The target is the mRNA interferase YafQ from Bacteroidota.

Target sequence: MFEVVFTGTFKKDYKRCIKHRLGISALDELIKQLEKTGTVPRTNKPHLLSGNLSGYWECHVKPDWLLIWLKDETNKVITLVGTGTHFDLFR

Starting nanobody, numbered sequentially along the chain: QLQLVESGGGLVQAGGSMRLSCAASGTIENWAIGWHRQAPGKQRELVAKILFDITEYDDSVKGRFTISRDNTKNTVYLQMNSLKVEDTAVYYCAAARGLSSPPAYWGQGTQVTVSS

The two are predicted to dock like this:
């Protein structure tokens, strides 16, 4: 089981998802799975990012809705760093 | 594991006010905290919830109840104003991993009785 920590950026992104009615239940389910196992289902296409975000994980909450996190396997901590469309996250 | 303890319930006259407190055994900053209530013979229903600075209320209490939190004390409050007899219930504090997730942890409940 992992501790889940939210960044300030993630809190802002979460609020934006609520405001835009993106169906937050899909995101909340993935957060719960990250807490339980430190992973998300294969169908959400989890993968490591490269470049400026090397070492960060990304998955698809929905086809154009991304979730980005850091995993500390040693201390069992998941840090949620961002969520939203590709445009909102990578402008 | 998070433990939740409610306090502040009791008997209050209709039209009166009461504040409930939910003290947590650990940090609540990233938990969605909600107040639920169960009147005799009724299903438990959500009253209000808070995550970060996002608040949501049941329509029956909107404008009368205010949920708030103090992260430094790991405590969530429910300020109940303009109380009605139909607000009589056992009030439970609950913690969930998101605004749409079912609660993972529940308190023991505190009785609120509104007399006419």
């Amino acid at each position: 089981m992992f501790e889940v920590v939210f960044t300030g950026t993630f809190k802002k992104d979460y609020k934006r998802c609520i405001k835009h009615r993106l169906g937050i239940s899909a995101l909340d389910e993935l957060i719960k799975q990250l807490e339980k196992t430190g992973t998300v289902p294969r169908t959400n296409k989890p993968h490591l990012l490269s470049g400026n975000l090397s070492g960060y994980w990304e998955c698809h909450v929905k086809p154009d809705w991304l979730l980005i996190w850091l995993k500390d396997e040693t201390n069992k901590v998941i840090t949620l760093v961002g969520t939203g469309t590709h445009f909102d996250l990578f402008r | 594991q998070l433990q939740l303890v409610e306090s502040g319930g009791g008997l209050v006259q209709a039209g009166g006010s009461m504040r409930l407190s939910c003290a947590a055994s650990g940090t609540i900053e990233n938990w969605a905290i909600g107040w639920h209530r169960q009147a005799p013979g009724k299903q438990r229903e959500l009253v209000a919830k808070i995550l970060f600075d996002i608040t949501e209320y049941d329509d029956s209490v909107k404008g009368r109840f205010t949920i708030s939190r103090d992260n430094t004390k790991n405590t969530v409050y429910l300020q109940m104003n303009s109380l009605k007899v139909e607000d009589t219930a056992v009030y439970y504090c609950a913690a969930a991993r998101g605004l749409s997730s079912p609660p993972a942890y529940w308190g023991q409940g505190t009785q609120v009785t509104v007399s006419s």

Nothing here was measured, and every structure and outcome is a prediction.

## S101K

The CDR3 swap S101K was predicted to bind far worse than the starting design, which remained the baseline. Serine had only grazed target D28, and with lysine the nanobody could not be placed reliably. That marginal contact did not explain so large a loss.

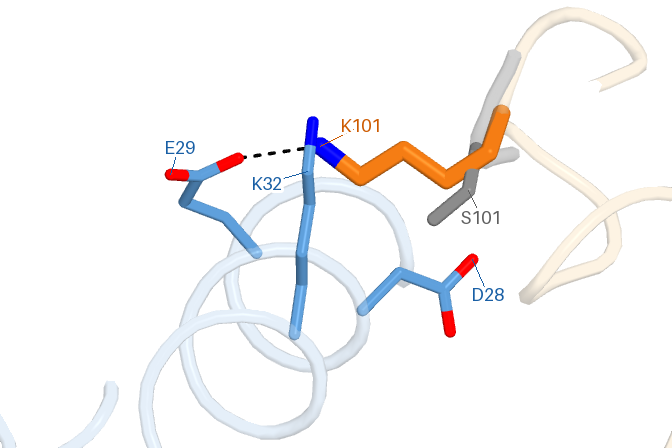
S101K is shown with the old side chain in gray, the new one in orange, and target D28, E29 and K32 in blue. Here and below, any dashes link polar atoms that lie close in one sampled model; the text counts only contacts that most of the models share.

## F52W

With F52W in CDR2, predicted affinity was higher, and this variant became the baseline. Tryptophan lay against target F6, K11 and Y14 as phenylalanine had, while binder I54 gained contact with target I18. The larger ring probably covered this partly aromatic patch more fully.

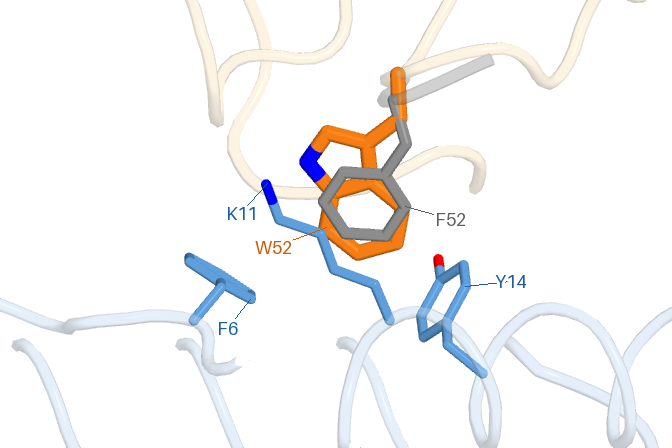
F52W is shown beside target F6, K11 and Y14.

## L99I

L99I in CDR3 was predicted to be tolerated, with essentially no change, and was not kept. Isoleucine preserved the packing against target Y14 and the backbone hydrogen bond to target D28, adding a backbone bond to Y14. Either hydrophobic isomer seemed to suit the site.

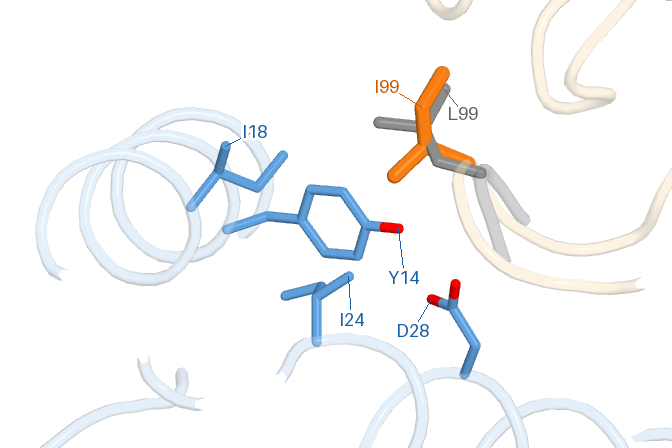
L99I is shown among target Y14, I18, I24 and D28.

## N30S

The modelled interaction got weaker with N30S in CDR1, so asparagine stayed. Both side chains rested against target F6. Serine may have covered less of the ring, but the contacts showed no clear cause.

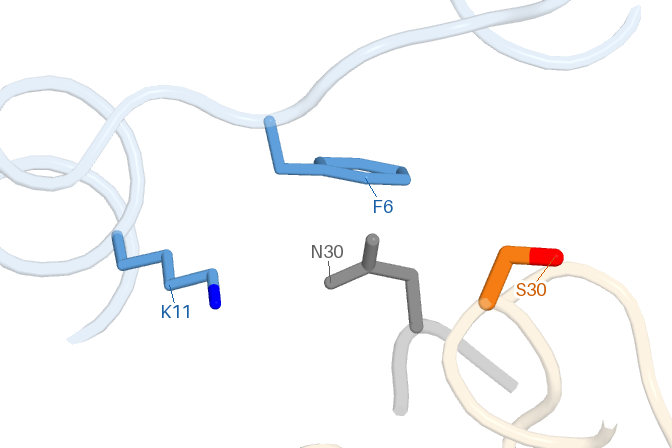
N30S is shown near target F6 and K11.

## W52D

W52D brought a large predicted loss and was dropped. Tryptophan had covered target F6, K11 and Y14, whereas aspartate left no dependable model of the complex. A small, charged side chain was probably a poor substitute for a broad ring, even beside a lysine.

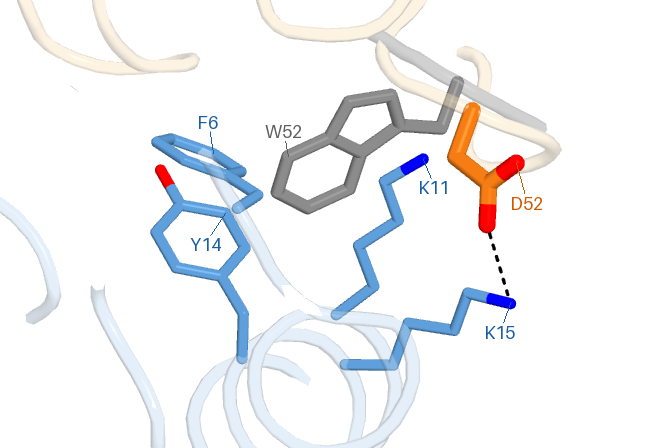
W52D is shown with target F6, K11, Y14 and K15.

## N30Q

Predicted affinity was lower for N30Q, and the baseline stood. Glutamine kept the contact with target F6 and added a hydrogen bond to its backbone, while binder S100 gained one to target D28. The loss went unexplained, a reminder that extra hydrogen bonds need not improve a design.

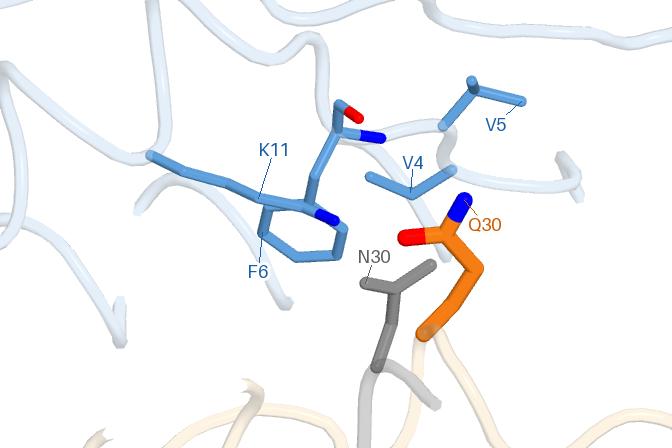
N30Q is shown alongside target V4, V5, F6 and K11.

## W52P

W52P was predicted to be severely damaging and was discarded. Without the ring that had met target F6, K11 and Y14, the nanobody had no convincing placement. As with aspartate, lost aromatic surface was a likely cause, and proline may also have strained CDR2.

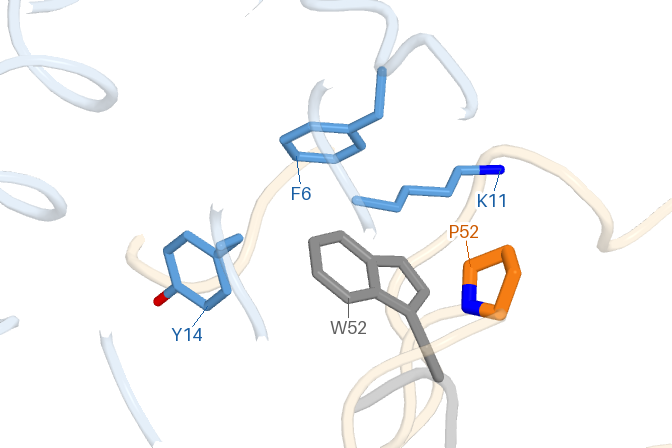
W52P is shown next to target F6, K11 and Y14.

## N30V/D53F/I54V

The variant N30V/D53F/I54V was predicted to bind much worse and was set aside. In the baseline, binder N30 met target F6, D53 formed a salt bridge with target K15, and I54 touched target Y14, K15 and I18. No reliable complex emerged afterward. Removing the charge pair may have contributed, but no swap was isolated.

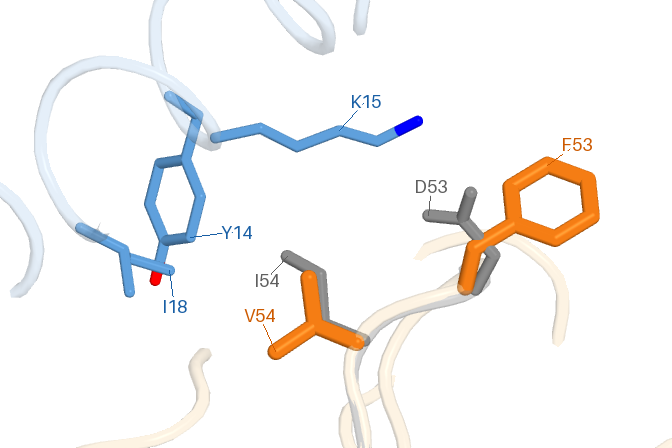
I54V and D53F are overlaid on the earlier design's pose, with target Y14, K15 and I18.

## N30T/W52I/D53S

N30T/W52I/D53S made the modelled interaction far weaker, leaving the baseline unchanged. It altered the CDR1 contact with target F6 and removed both the ring over target F6, K11 and Y14 and the acid paired with target K15. The resulting arrangement was uncertain, and the loss could not be divided among the swaps.

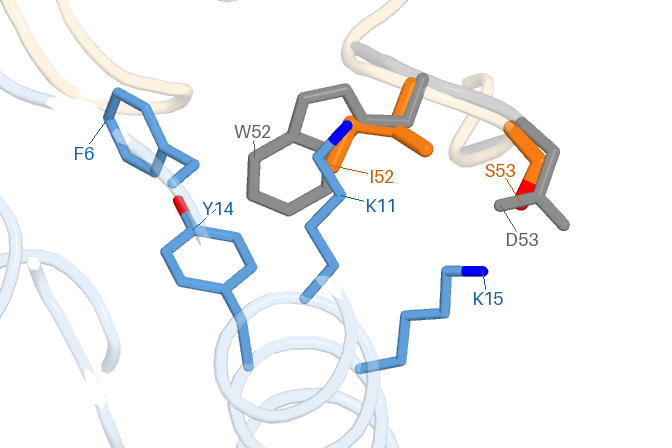
W52I and D53S are overlaid on the earlier design's pose, with target F6, K11, Y14 and K15.

## S100I

A large predicted loss followed S100I in CDR3, and it was not retained. Serine had sat against target S25 with a backbone hydrogen bond to target D28, but the isoleucine variant could not be positioned with confidence. A bulky, branched side chain may have crowded this close approach to the helix.

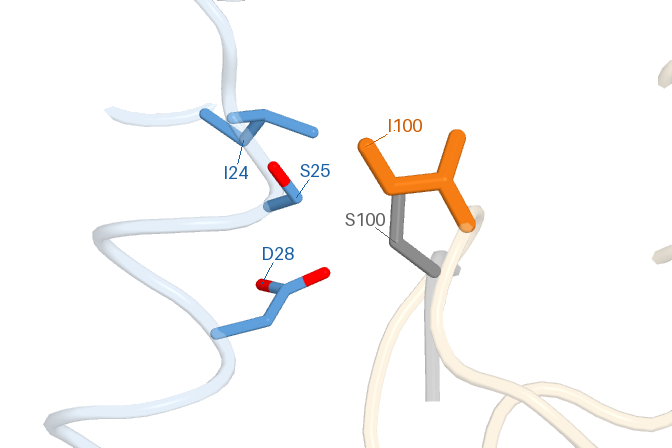
S100I is shown beside target I24, S25 and D28.

## G98L

G98L in CDR3 gave a large predicted gain and joined F52W in the baseline. Glycine had only brushed target Y14 and D28, whereas leucine reached target F6, D28 and I31, probably filling a vacant, largely hydrophobic space.

Binder R97 also gained contact with target F6, L99 met target I18, and S100 added a hydrogen bond to target D28. These gains apparently outweighed losing the salt bridge from binder E29 to target K11 and the backbone bond from binder L99 to target D28.

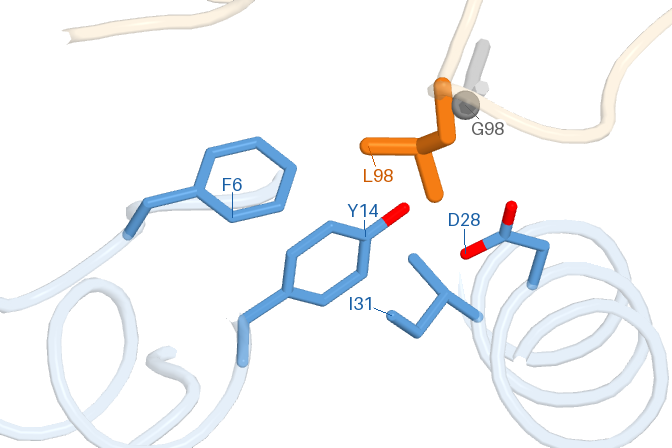
G98L is shown among target F6, Y14, D28 and I31.

## N30M/L51D/S100K

Predicted affinity was far lower with N30M/L51D/S100K, which was dropped. The original residues had contacted target F6, Y14, and S25 with D28, respectively, and the variant yielded no trustworthy complex. Charge against the tyrosine or bulk at binder position 100 could have hurt, though the effects were not separated.

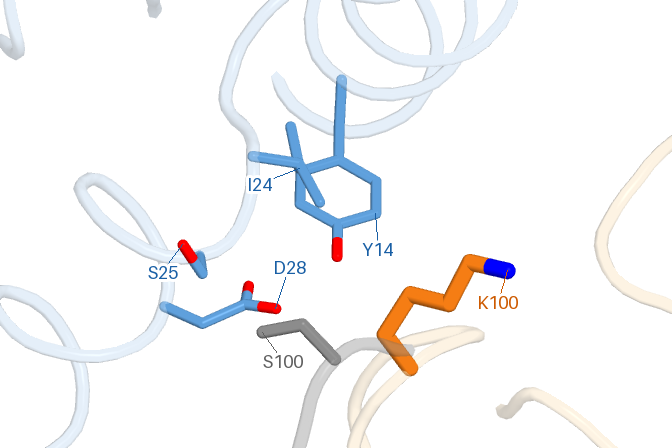
S100K is shown with target Y14, I24, S25 and D28.

## L98I/L99F/S100D

Together, L98I/L99F/S100D were predicted to be highly damaging, and none was kept. Binder positions 98 and 99 retained their partners. D100 kept the backbone bond to target D28 but leaned on target I24 instead of S25, bringing its negative charge close to D28. Binder R97 also lost packing against target F6 and E35. Repulsion between the acids was a plausible contributor.

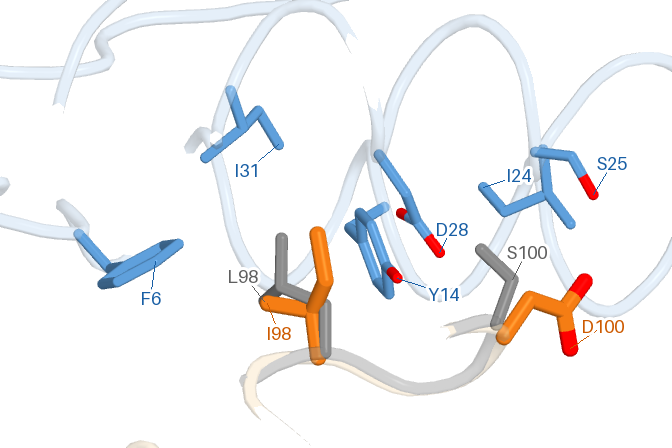
L98I and S100D are shown with target F6, Y14, I24, S25, D28 and I31.

## E56I/S100G/S101L

The modelled interaction got stronger with E56I/S100G/S101L, and all three swaps entered the baseline. Binder position 56 in CDR2 only skimmed target I18 before and after. G100 gave up serine's side-chain contacts and made backbone hydrogen bonds to target S25 as well as D28. L101 settled against target D28 and E29, where serine had hardly reached, while binder I54 lost contact with target I18. A closer CDR3 fit may have produced the gain.

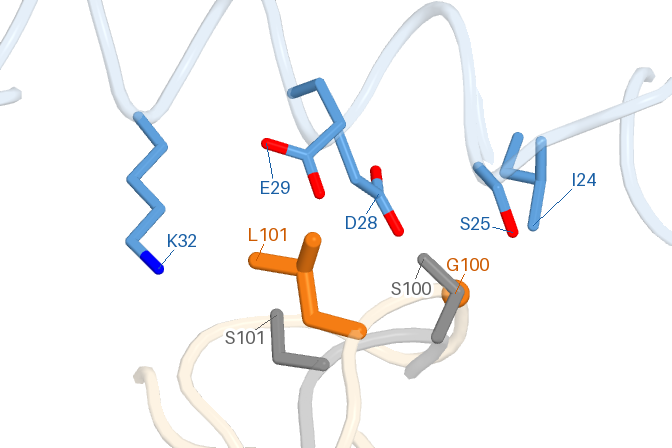
S100G and S101L are shown with target I24, S25, D28, E29 and K32.

## W52L/L98H/L101R

W52L/L98H/L101R was predicted to bind far worse and was discarded. Binder W52 had by then covered target F6, F10, K11 and Y14, while the two leucines met target F6, D28, E29 and I31. No credible placement remained. Shrinking the ring while making both leucine sites polar probably removed too much nonpolar contact.

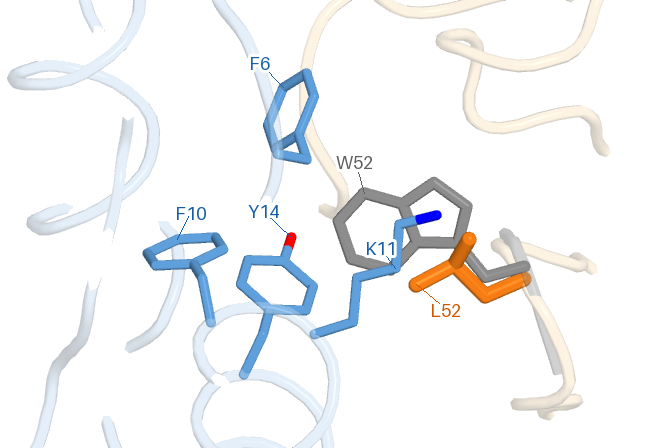
W52L is overlaid on the earlier design's pose, with target F6, F10, K11 and Y14.

## L101G

L101G produced a predicted loss, so leucine stayed. Packing against target D28 and E29 dwindled to a glancing contact with D28, and binder D53 lost its packing against target K15. This single swap suggested that leucine's side chain was useful even beside acidic residues, perhaps by resting on their aliphatic portions.

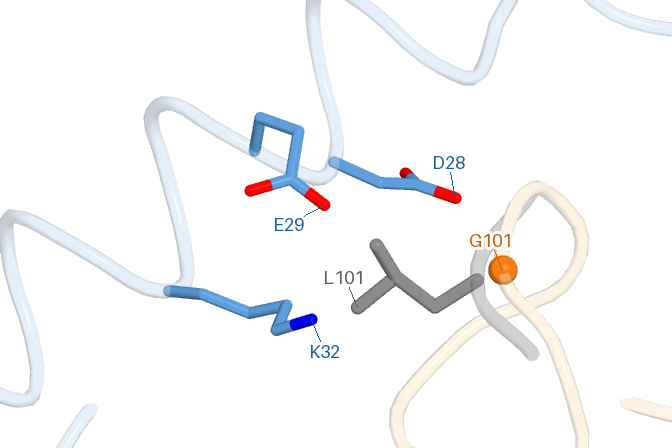
L101G is shown near target D28, E29 and K32.

## N30L/L99V/G100Y

With N30L/L99V/G100Y, predicted affinity was much lower, and the baseline held. L30 no longer stayed against target F6. V99 kept leucine's contacts and added a backbone bond to target D28, while Y100 lay against target I24 and S25 but lost the backbone bond to S25.

Binder I54 and L98 gained target I18 and Y14, respectively, but W52 lost target F10 and R97 lost target F6. Tyrosine's bulk may have shifted the interface, although it was not tested alone.

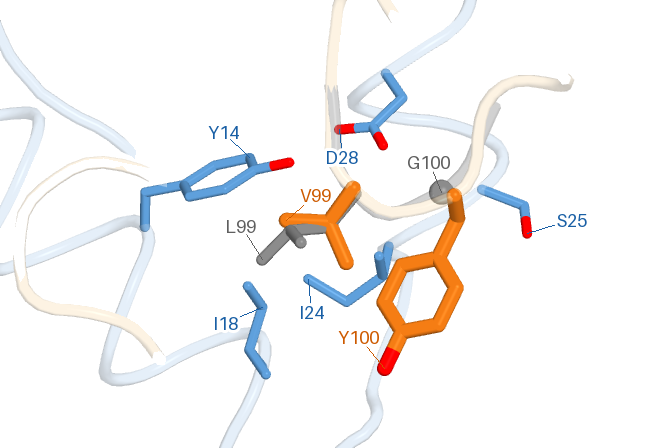
L99V and G100Y are shown with target Y14, I18, I24, S25 and D28.

## L98N

L98N left the modelled interaction far weaker and was not adopted. Asparagine still touched target D28 but lost target F6 and I31, and binder D53 and R97 lost packing against target K15 and F6, respectively. Since asparagine resembles leucine in shape, the site appeared to need hydrophobic character.

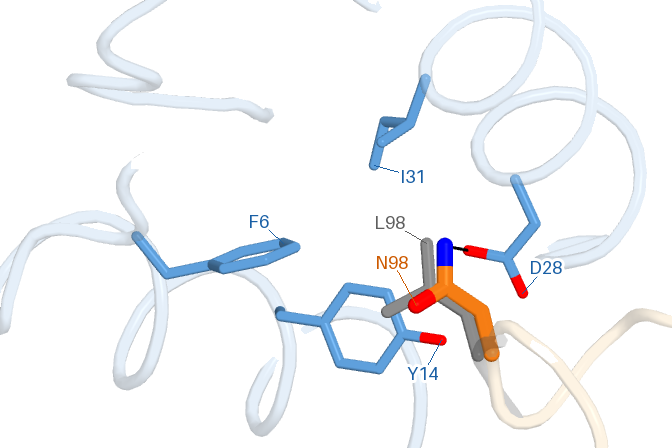
L98N is shown among target F6, Y14, D28 and I31.

## What the predictions favor

The best design carried F52W/E56I/G98L/S100G/S101L and was predicted to bind far better than the start.

Final sequence: QLQLVESGGGLVQAGGSMRLSCAASGTIENWAIGWHRQAPGKQRELVAKILWDITIYDDSVKGRFTISRDNTKNTVYLQMNSLKVEDTAVYYCAAARLLGLPPAYWGQGTQVTVSS

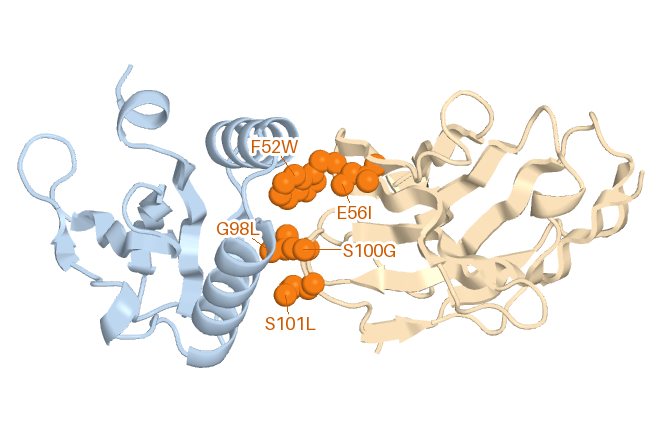
The final complex is shown with the target in pale blue, the binder in pale orange, and side chains that differ from the start as orange spheres.

The predictions favored a large aromatic residue at binder position 52, over target F6, F10, K11 and Y14, and a hydrophobic one at 98, reaching target F6 and I31. Single swaps supported tryptophan and leucine there. Further along CDR3, leucine or isoleucine served at 99, a small residue at 100 appeared to suit the backbone's approach to target S25 and D28, and leucine was preferred at 101.

Asparagine fared best at binder position 30. The final model also retained salt bridges from binder D53 to target K15 and from R97 to target E35, with L51 and I54 against target Y14. Their individual worth, like that of E56I, was not tested.

The predictions argued against aspartate or proline at binder position 52, glycine or asparagine at 98, bulk and possibly charge at 100, and lysine or glycine at 101.